# Editing a minibinder against the alpha subunit of a fatty acid oxidation complex

The target is the multifunctional fatty acid oxidation complex subunit alpha from Gammaproteobacteria.

Target sequence: MLGAGIMGGGIAYQSAWKGVPVVMKDINDKSLTLGMTEAAKLLNKQLERGKIDGLKLAGVISTIHPTLDYAGFDRVDVVVEAVVENPKVKKAVLAETEQKVRPDTVLASNTSTIPISELANALERPENFCGMHFF

Starting binder: FLFRLFQFSGGANSAKVRKFLRKALKLMRRAQKDGGKSKEELIEALEELGEEFLEEYSDEDEEFKESVQKVVDFLIFLLKNFDIEFVDVDDDDD

Co-folded model of the target and the binder:
């Protein structure tokens, strides 16, 4: 459970570190809090190591925008899906998301166990889809 | 249940940044299909693609150049942390 949140937080952290606007969407405040907490943990480690100061930490956190709806999905270039490791849930989420983004938006699924060809069957544009397999 | 949404493009140059992203992903897809590149070789290819793209559009402002570099950095991050797998599509050369 937390593994997906940790990986999602890591991606958000790295992207926000480089100044890329990041929207973190989830279904409820508890899940958003978990994701933001993981990003904050990674940043705090950098602060403790002296690699950043508090101003940099605040700036990176401010680049990550939590949300419960699909506002802004029409402007994004890449979506990384990291919902629960369940094929039925992932397919439904990916198909719904595909309808909210531009046709040229890249969809990626963070999965360790599910064949990406199975997930792609739920999509109209599988050529814009890829899997991200954890090591 | 987490989504991460990344916006590399903005303003007047967004179409060109999206074009670069598509070119970069096509390069990655082809590398997977051909099977001949190491991760390090793919990273070098992405960096070279970025440099070539920025040379082609050398008249563009610094925001555009930064956006292209951000795409390169993001894809390198993914390659260093994940195995990226593309769906096999019959006409990926279109």
């Amino acid at each position: 459970m937390l593994g997906a949140g940790i990986m999602g937080g890591g991606i958000a952290y790295q992207s926000a570190w480089k100044g890329v606007p990041v929207v973190m969407k989830d279904i409820n405040d508890k899940s958003l809090t978990l994701g933001m907490t993981e990003a904050a943990k990674l940043l705090n480690k950098q602060l403790e190591r002296g690699k950043i100061d508090g101003l940099k930490l605040a700036g990176v956190i401010s680049t990550i925008h939590p949300t419960l709806d699909y506002a802004g999905f029409d402007r994004v270039d890449v979506v990384v899906e990291a919902v629960v490791e369940n094929p039925k849930v992932k397919k439904a989420v990916l198909a719904e998301t595909e309808q909210k983004v531009r046709p040229d938006t890249v969809l990626a699924s963070n999965t360790s166990t599910i064949p990406i060809s199975e997930l792609a069957n739920a999509l109209e544009r599988p050529e814009n889809f890829c899997g991200m397999h954890f090591f | 249940f987490l989504f991460r949404l990344f916006q590399f493009s903005g303003g007047a140059n967004s179409a060109k940044v999206r074009k670069f992203l598509r070119k970069a992903l096509k390069l990655m897809r082809r590398a997977q299909k051909d099977g001949g590149k190491s991760k390090e070789e793919l990273i070098e290819a992405l960096e070279e693609l970025g440099e070539e793209f920025l040379e082609e559009y050398s008249d563009e402002d610094e925001e555009f150049k930064e956006s292209v570099q951000k795409v390169v950095d993001f894809l390198i991050f993914l390659l260093k942390n994940f195995d990226i797998e593309f769906v096999d599509v019959d006409d990926d050369d279109d």

Everything said here about structure and binding comes from computed predictions, with nothing measured.

## The first strand and nearby helices

Q: What does F1H+F3I do at the binder's N-terminus?

A: It gives a predicted gain, and this mutant becomes the parent for subsequent edits. H1 gives up phenylalanine's contacts with target D26, I27, V83 and V84 and forms a backbone hydrogen bond with A82. In the first strand, I3 keeps the backbone pairing with target K25 and the contact with V93, but loses F73, E81, V83 and T97. Isoleucine suits strands, which may help, though the shrinking contacts do not explain the gain.

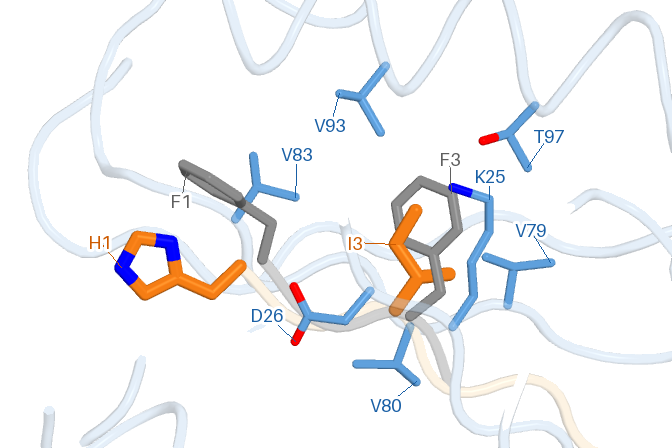
F3I and F1H near target K25, D26, V83 and V93, with old side chains gray, new ones orange and target residues blue. Here and below, any dashes link polar atoms that lie close in one sampled model; some don't hold up in repeat predictions, and the text doesn't count them.

Q: How does R29Q+F77Q, in the first and third helices, compare?

A: No change is predicted, so the parent stays. Q29 loses arginine's hydrogen bond to the backbone of target E127. Q77 leaves target I11, hydrogen-bonds to Q14 and lies against K18. That partly polar surface seems able to accommodate an amide as well as a ring.

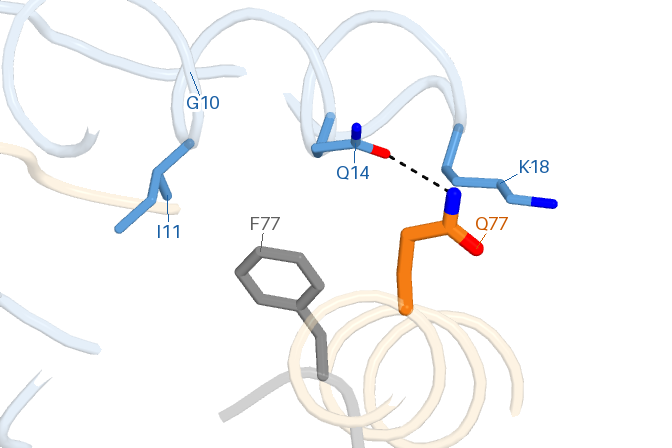
F77Q beside target I11, Q14 and K18.

Q: What happens with F6K+F74L?

A: A large loss is predicted, and the mutant cannot be placed reliably on the target. In the parent, first-strand F6 sits among target I11, S15, V22, V78 and V80, while third-helix F74 also meets V78. A charged lysine is probably ill suited to this greasy patch, though the smaller L74 may contribute.

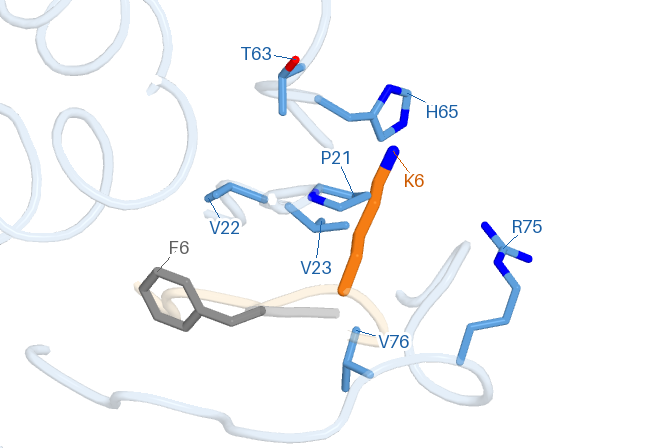
F6K laid onto the parent's pose, near target P21, V22 and V23.

Q: And F6V+K39F+F82V?

A: This too is a large predicted loss. V6 keeps its backbone bonds to target D77 and V78 but loses the side-chain packing. In the loop before the second strand, V82 still meets target M132, H133 and F134, yet no longer reaches I6, M7 or I11. Second-helix F39 drops lysine's contact with target F135. The valines may be too short to fill these spaces.

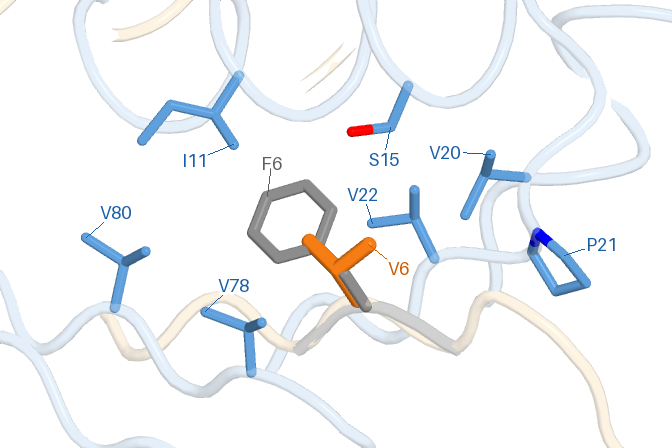
F6V with target I11, S15, V22, V78 and V80.

## The second strand and the loops

Q: What comes of I84A+E85L in the second strand?

A: The result is a large predicted loss. Parent I84 rests on target C130 and M132, while E85 pairs with the G131 backbone, touches I116 and hydrogen-bonds to H133. In the mutant, A84 meets target F134 and L85 pairs with H133. The strand appears to slip by two residues, perhaps because those side chains held it in register.

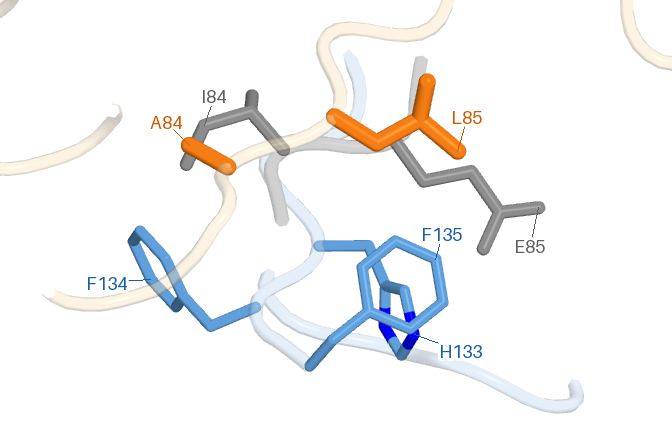
E85L and I84A by target H133, F134 and F135, with the old binder laid onto the new pose.

Q: How does D73Y+D83I+V87T fare?

A: The prediction is level with the parent, which is kept. Third-helix Y73 trades a salt bridge with target K18 for packing there and a hydrogen bond to Q14. I83 preserves the strand pairing with target H133. Just beyond the strand, T87 leaves target I116 and A120, meets F129 and hydrogen-bonds to the P126 backbone. These exchanges may roughly cancel.

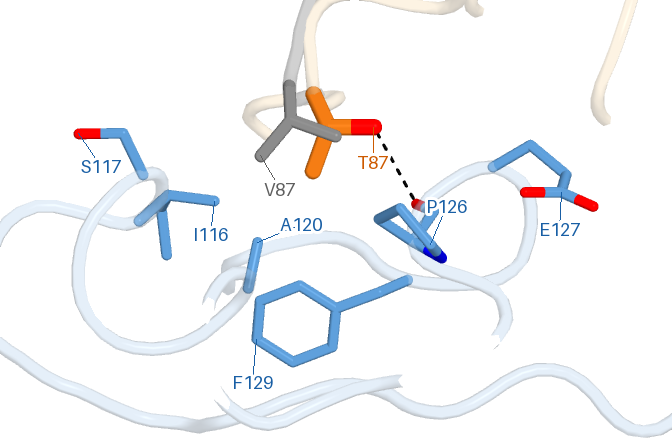
V87T among target I116, A120, P126 and F129.

Q: What about Q7F+F8K+K70Q?

A: It brings a large predicted loss. In the loop after the first strand, F7 abandons target P21 and R75 and takes over V20, D77 and V78 from F8, while K8 only grazes P21. Third-helix Q70 moves from target K18 and V20 to G19. Binder L2 also switches its backbone partner from target A82 to K25, suggesting that moving the aromatic ring disturbs the whole strand.

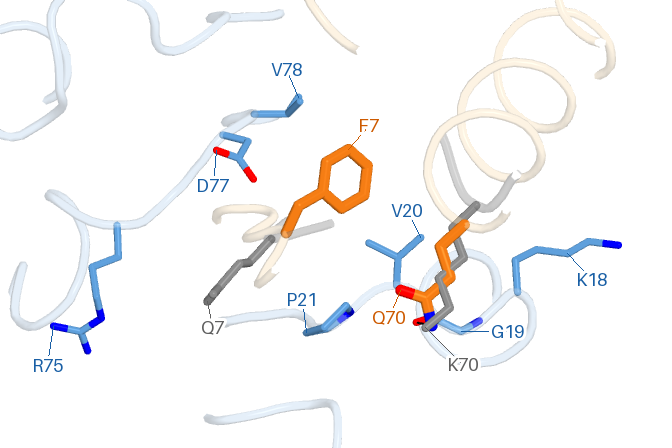
Q7F and K70Q near target K18, G19, V20, D77 and V78.

Q: What is the effect of L25F+F74E+I84Q?

A: The predicted loss is large, with no dependable binding arrangement. In the parent, first-helix L25 contacts target V106, F74 contacts V78, and I84 contacts C130 and M132. Putting a charge and an amide against these nonpolar partners plausibly hurts, but neither can be separated from the added bulk at binder position 25.

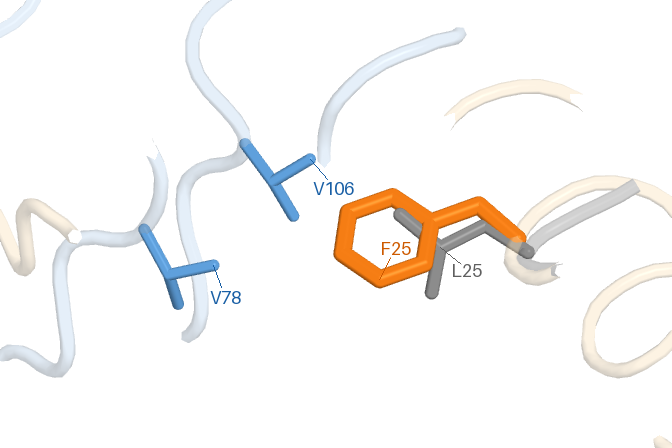
L25F laid onto the parent's pose, beside target V78 and V106.

## Side chains along the paired strands

Q: Where does L2H+R4L+D83H lead?

A: It leads to a predicted gain and becomes the parent. H2 keeps the backbone pairing with target A82, hydrogen-bonds to D26 and meets G8, M24 and G35. L4 loses arginine's bond to the target M7 backbone but adds I11 to its contacts with G8 and M24. H83 keeps the pairing with target H133. Histidine plausibly suits the aspartate, and leucine the nonpolar surface, though the credit cannot be divided.

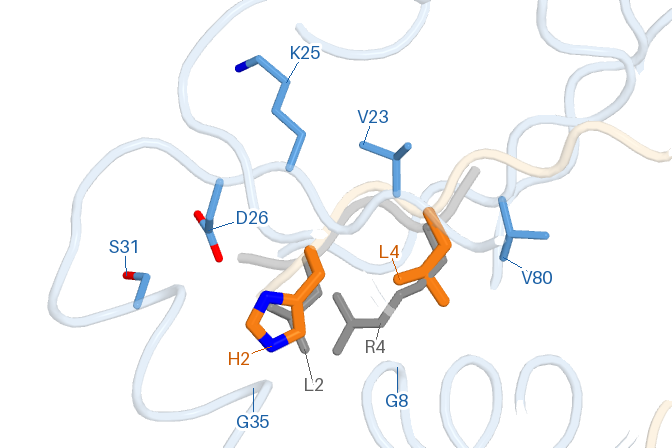
L2H and R4L with target G8, D26, G35 and V80.

Q: What does F6L+L21F do?

A: A loss is predicted. L6 keeps its backbone bonds and its contacts with target V20, V22 and V78, but lets go of S15 and V80. First-helix F21 adds target V106 to D77 and V78. This mutant alone cannot show whether the smaller side chain or the larger one is responsible.

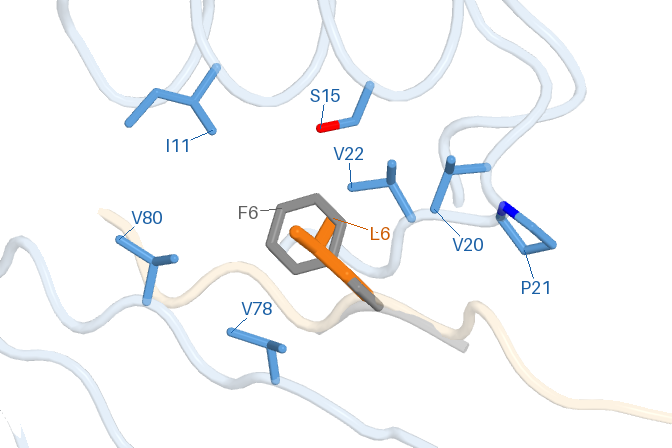
F6L among target S15, V20, V22, V78 and V80.

Q: How does L5Q+F77L+F82I turn out?

A: It shows a large predicted loss. Q5 keeps its strand pairing but loses target V79 and puts a polar group among V23, F73 and V76. Both L77 and I82 lose target I6 and I11, and I82 also leaves H133. Weaker nonpolar packing in several places is a likely cause.

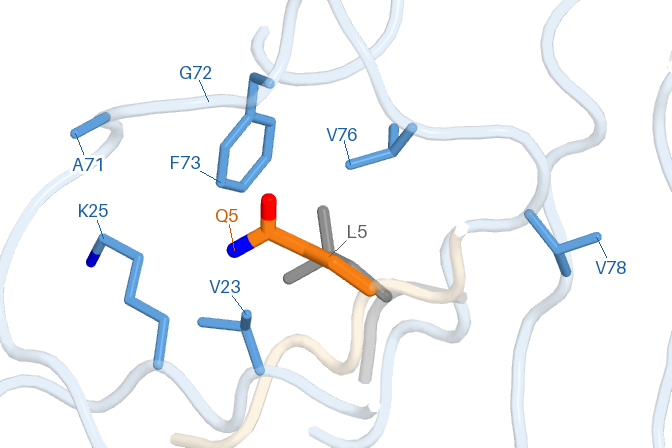
L5Q near target V23, F73 and V76.

Q: What follows from I3V+H83M+E85R?

A: A predicted loss follows, although all three positions keep their backbone pairing. V3 no longer rests against target K25 or V93, and M83 shifts its side chain from H133 to F135. R85 loses the contact with target I116 and the hydrogen bond to H133. Backbone pairing alone seems unable to make up for lost side-chain contacts.

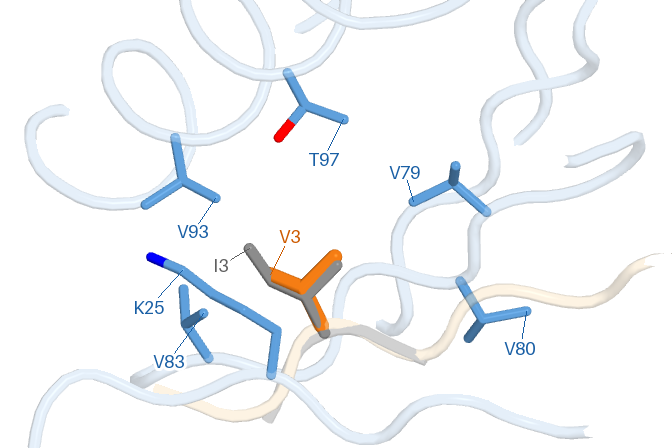
I3V beside target K25 and V93.

Q: And L5V+F77M+I84M?

A: The predicted outcome is essentially unchanged, and the parent stands. V5 retains all of leucine's partners, target V23, F73, V76 and V79. M77 keeps only target Q14, and M84 keeps M132 while losing C130. These positions appear to tolerate some reshaping by nonpolar side chains.

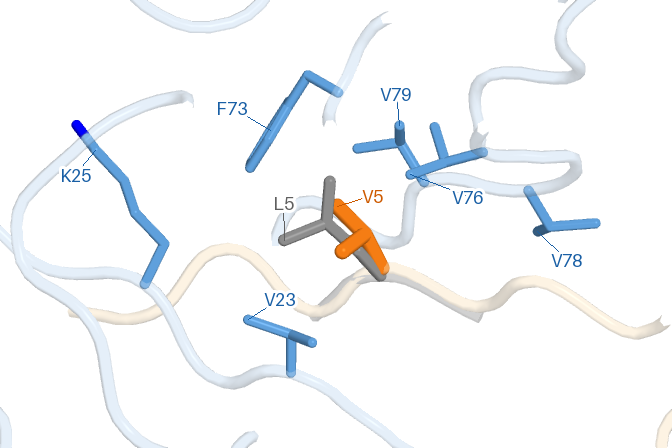
L5V with target V23, F73, V76 and V79.

## The ends of the strands and their helical neighbors

Q: What does F6L+L25V+V87P bring?

A: It brings a predicted gain and is carried forward as the parent. L6 touches less of the target than phenylalanine, keeping V22 and V78, and V25 only brushes V106. P87 retains target I116 and exchanges P126 for A120 and F129, while binder Q7 and S9 gain hydrogen bonds to target P21 and D77. Proline may seat and stiffen the loop, but its share is not isolated. Leucine at position 6 is evidently compatible with a predicted gain.

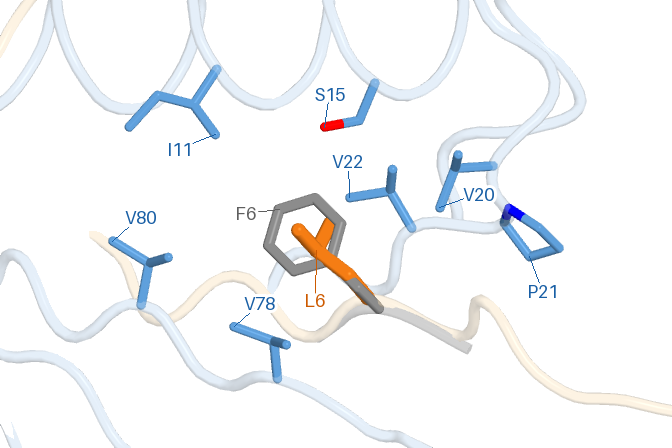
F6L near target S15, V20, V22, V78 and V80.

Q: How does Q7R+L21F+K39R compare?

A: This is a predicted loss. R7 keeps the backbone bond to target P21 but brings a positive charge close to R75. F21 holds target V78 and V106 and loses D77. R39 reaches target F135, as does the backbone of binder N81. Either charge repulsion or crowding by the new ring could be at work.

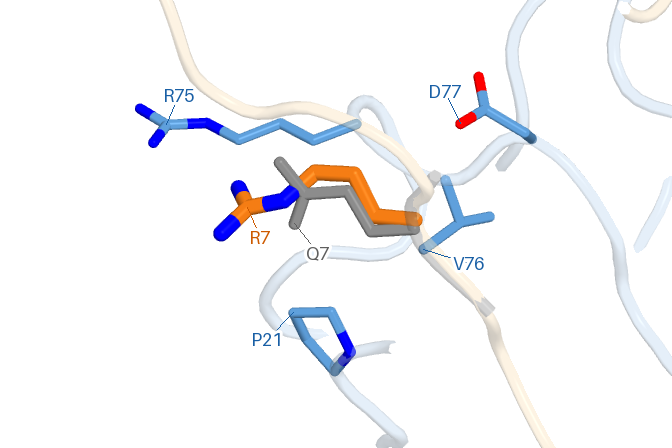
Q7R beside target P21 and R75.

Q: What happens with I3V+L79P?

A: The mutant suffers a large predicted loss. V3 again loses target V93. Binder position 79 scarcely reaches target F135 with either side chain, so its contacts explain little. Proline lacks the backbone hydrogen a helix needs and may distort the third helix, which precedes F82 and the second strand.

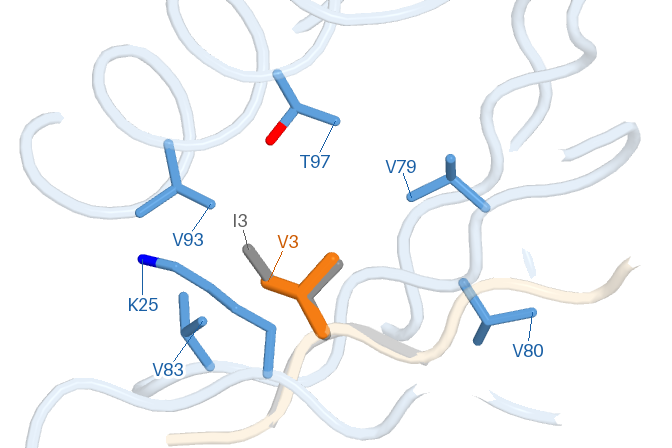
I3V with target K25, V83 and V93.

Q: What does Q7R+K39R do on its own?

A: It makes no appreciable predicted difference, and the parent remains. R7 still lies near target R75, and R39 only skims F135. Because the same pair with L21F gives a predicted loss, the comparison points to L21F, which is also present in the unfavorable F6L+L21F mutant. Phenylalanine may be too bulky beside target V78 and V106.

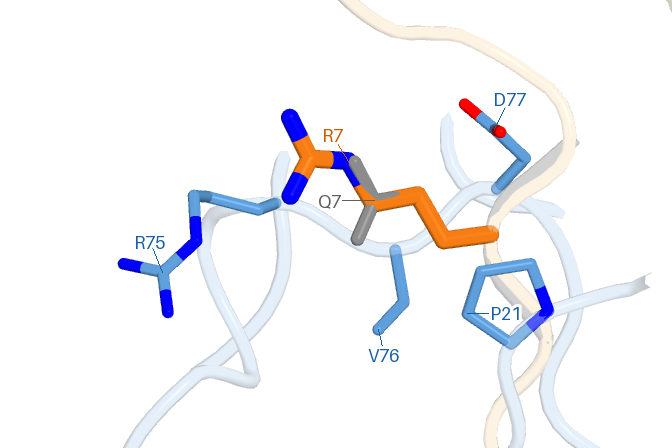
Q7R near target P21, R75 and D77.

Q: What is the result of H2N+L6K?

A: A large loss is predicted. N2 loses histidine's packing against target G8 and M24 and its side-chain bond to D26, although it bonds to the A4 backbone. K6 stays paired and touches target S15, V22 and V78. As with F6K, placing a charge among valines is probably costly, but neither lysine edit is tested alone.

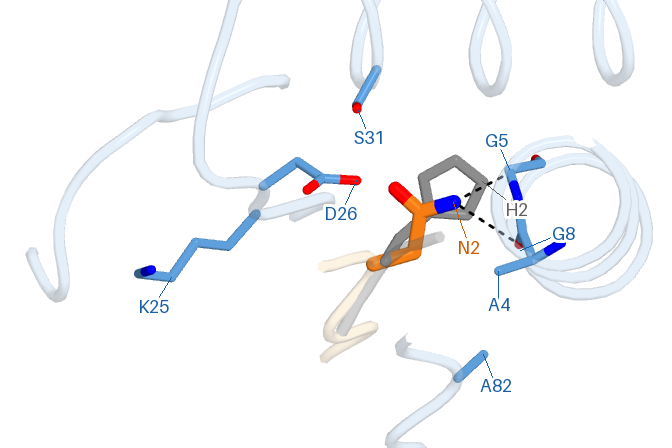
H2N near target A4, G8, D26 and A82.

Q: How does L6F+S9G+F77M fare?

A: It is a predicted tie, so the parent is retained. F6 regains target S15 and V80, loop residue G9 loses serine's hydrogen bonds to D77, and M77 leaves I11 while keeping Q14. The added and lost contacts may balance, and either leucine or phenylalanine seems workable at position 6.

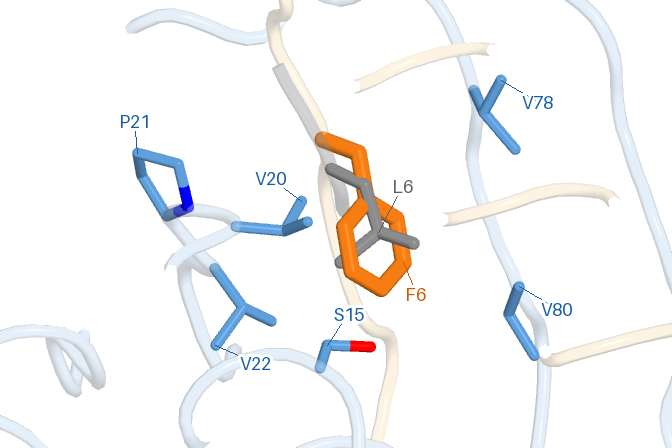
L6F among target S15, V22, V78 and V80.

## What the predictions favor for this target

The best design carries F1H+L2H+F3I+R4L+F6L+L25V+D83H+V87P. It shows a large predicted gain over the start, with a confidently modelled interface.

Final binder: HHILLLQFSGGANSAKVRKFLRKAVKLMRRAQKDGGKSKEELIEALEELGEEFLEEYSDEDEEFKESVQKVVDFLIFLLKNFHIEFPDVDDDDD

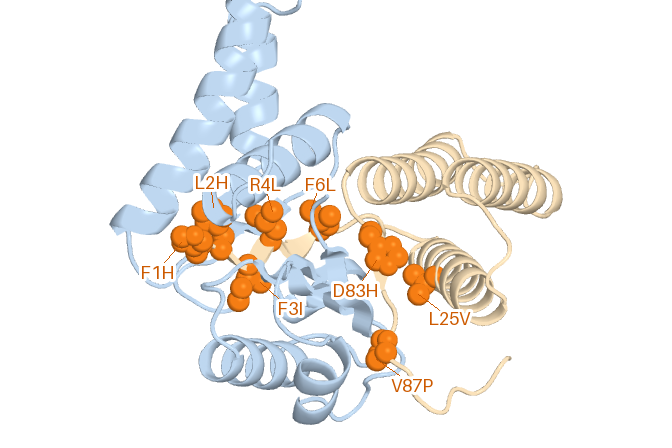
The final complex, with the target pale blue, the binder pale orange and side chains that differ from the start as orange spheres.

The predictions favor two binder strands paired with the target's backbone. The first runs between target V23–K25 and D77–A82, and the second lies along G131–H133. Since edits come in groups, most side-chain preferences are inferences.

In the binder's first strand, the favored pattern is histidine at 2 to meet target D26, isoleucine at 3 to reach V93, and leucine at 4 against I11 and M24. Position 5 takes leucine or valine, position 6 takes leucine or phenylalanine, and F8 covers target V20 and V78.

Around the second strand, the models favor phenylalanine at binder 82, isoleucine or methionine at 84 against target M132, glutamate at 85 for H133, and proline at 87 against I116, A120 and F129. The helices contribute L21 and F74 over target V78. Binder positions 29, 39, 73, 77 and 83 appear more forgiving.

The predictions argue against charged or polar side chains at binder positions 5, 6, 8, 74 and 84, valine at 3 or 6, smaller residues at 82, and alanine at 84. They also disfavor replacing E85 with leucine or arginine, phenylalanine at 21, and proline at 79 in the third helix.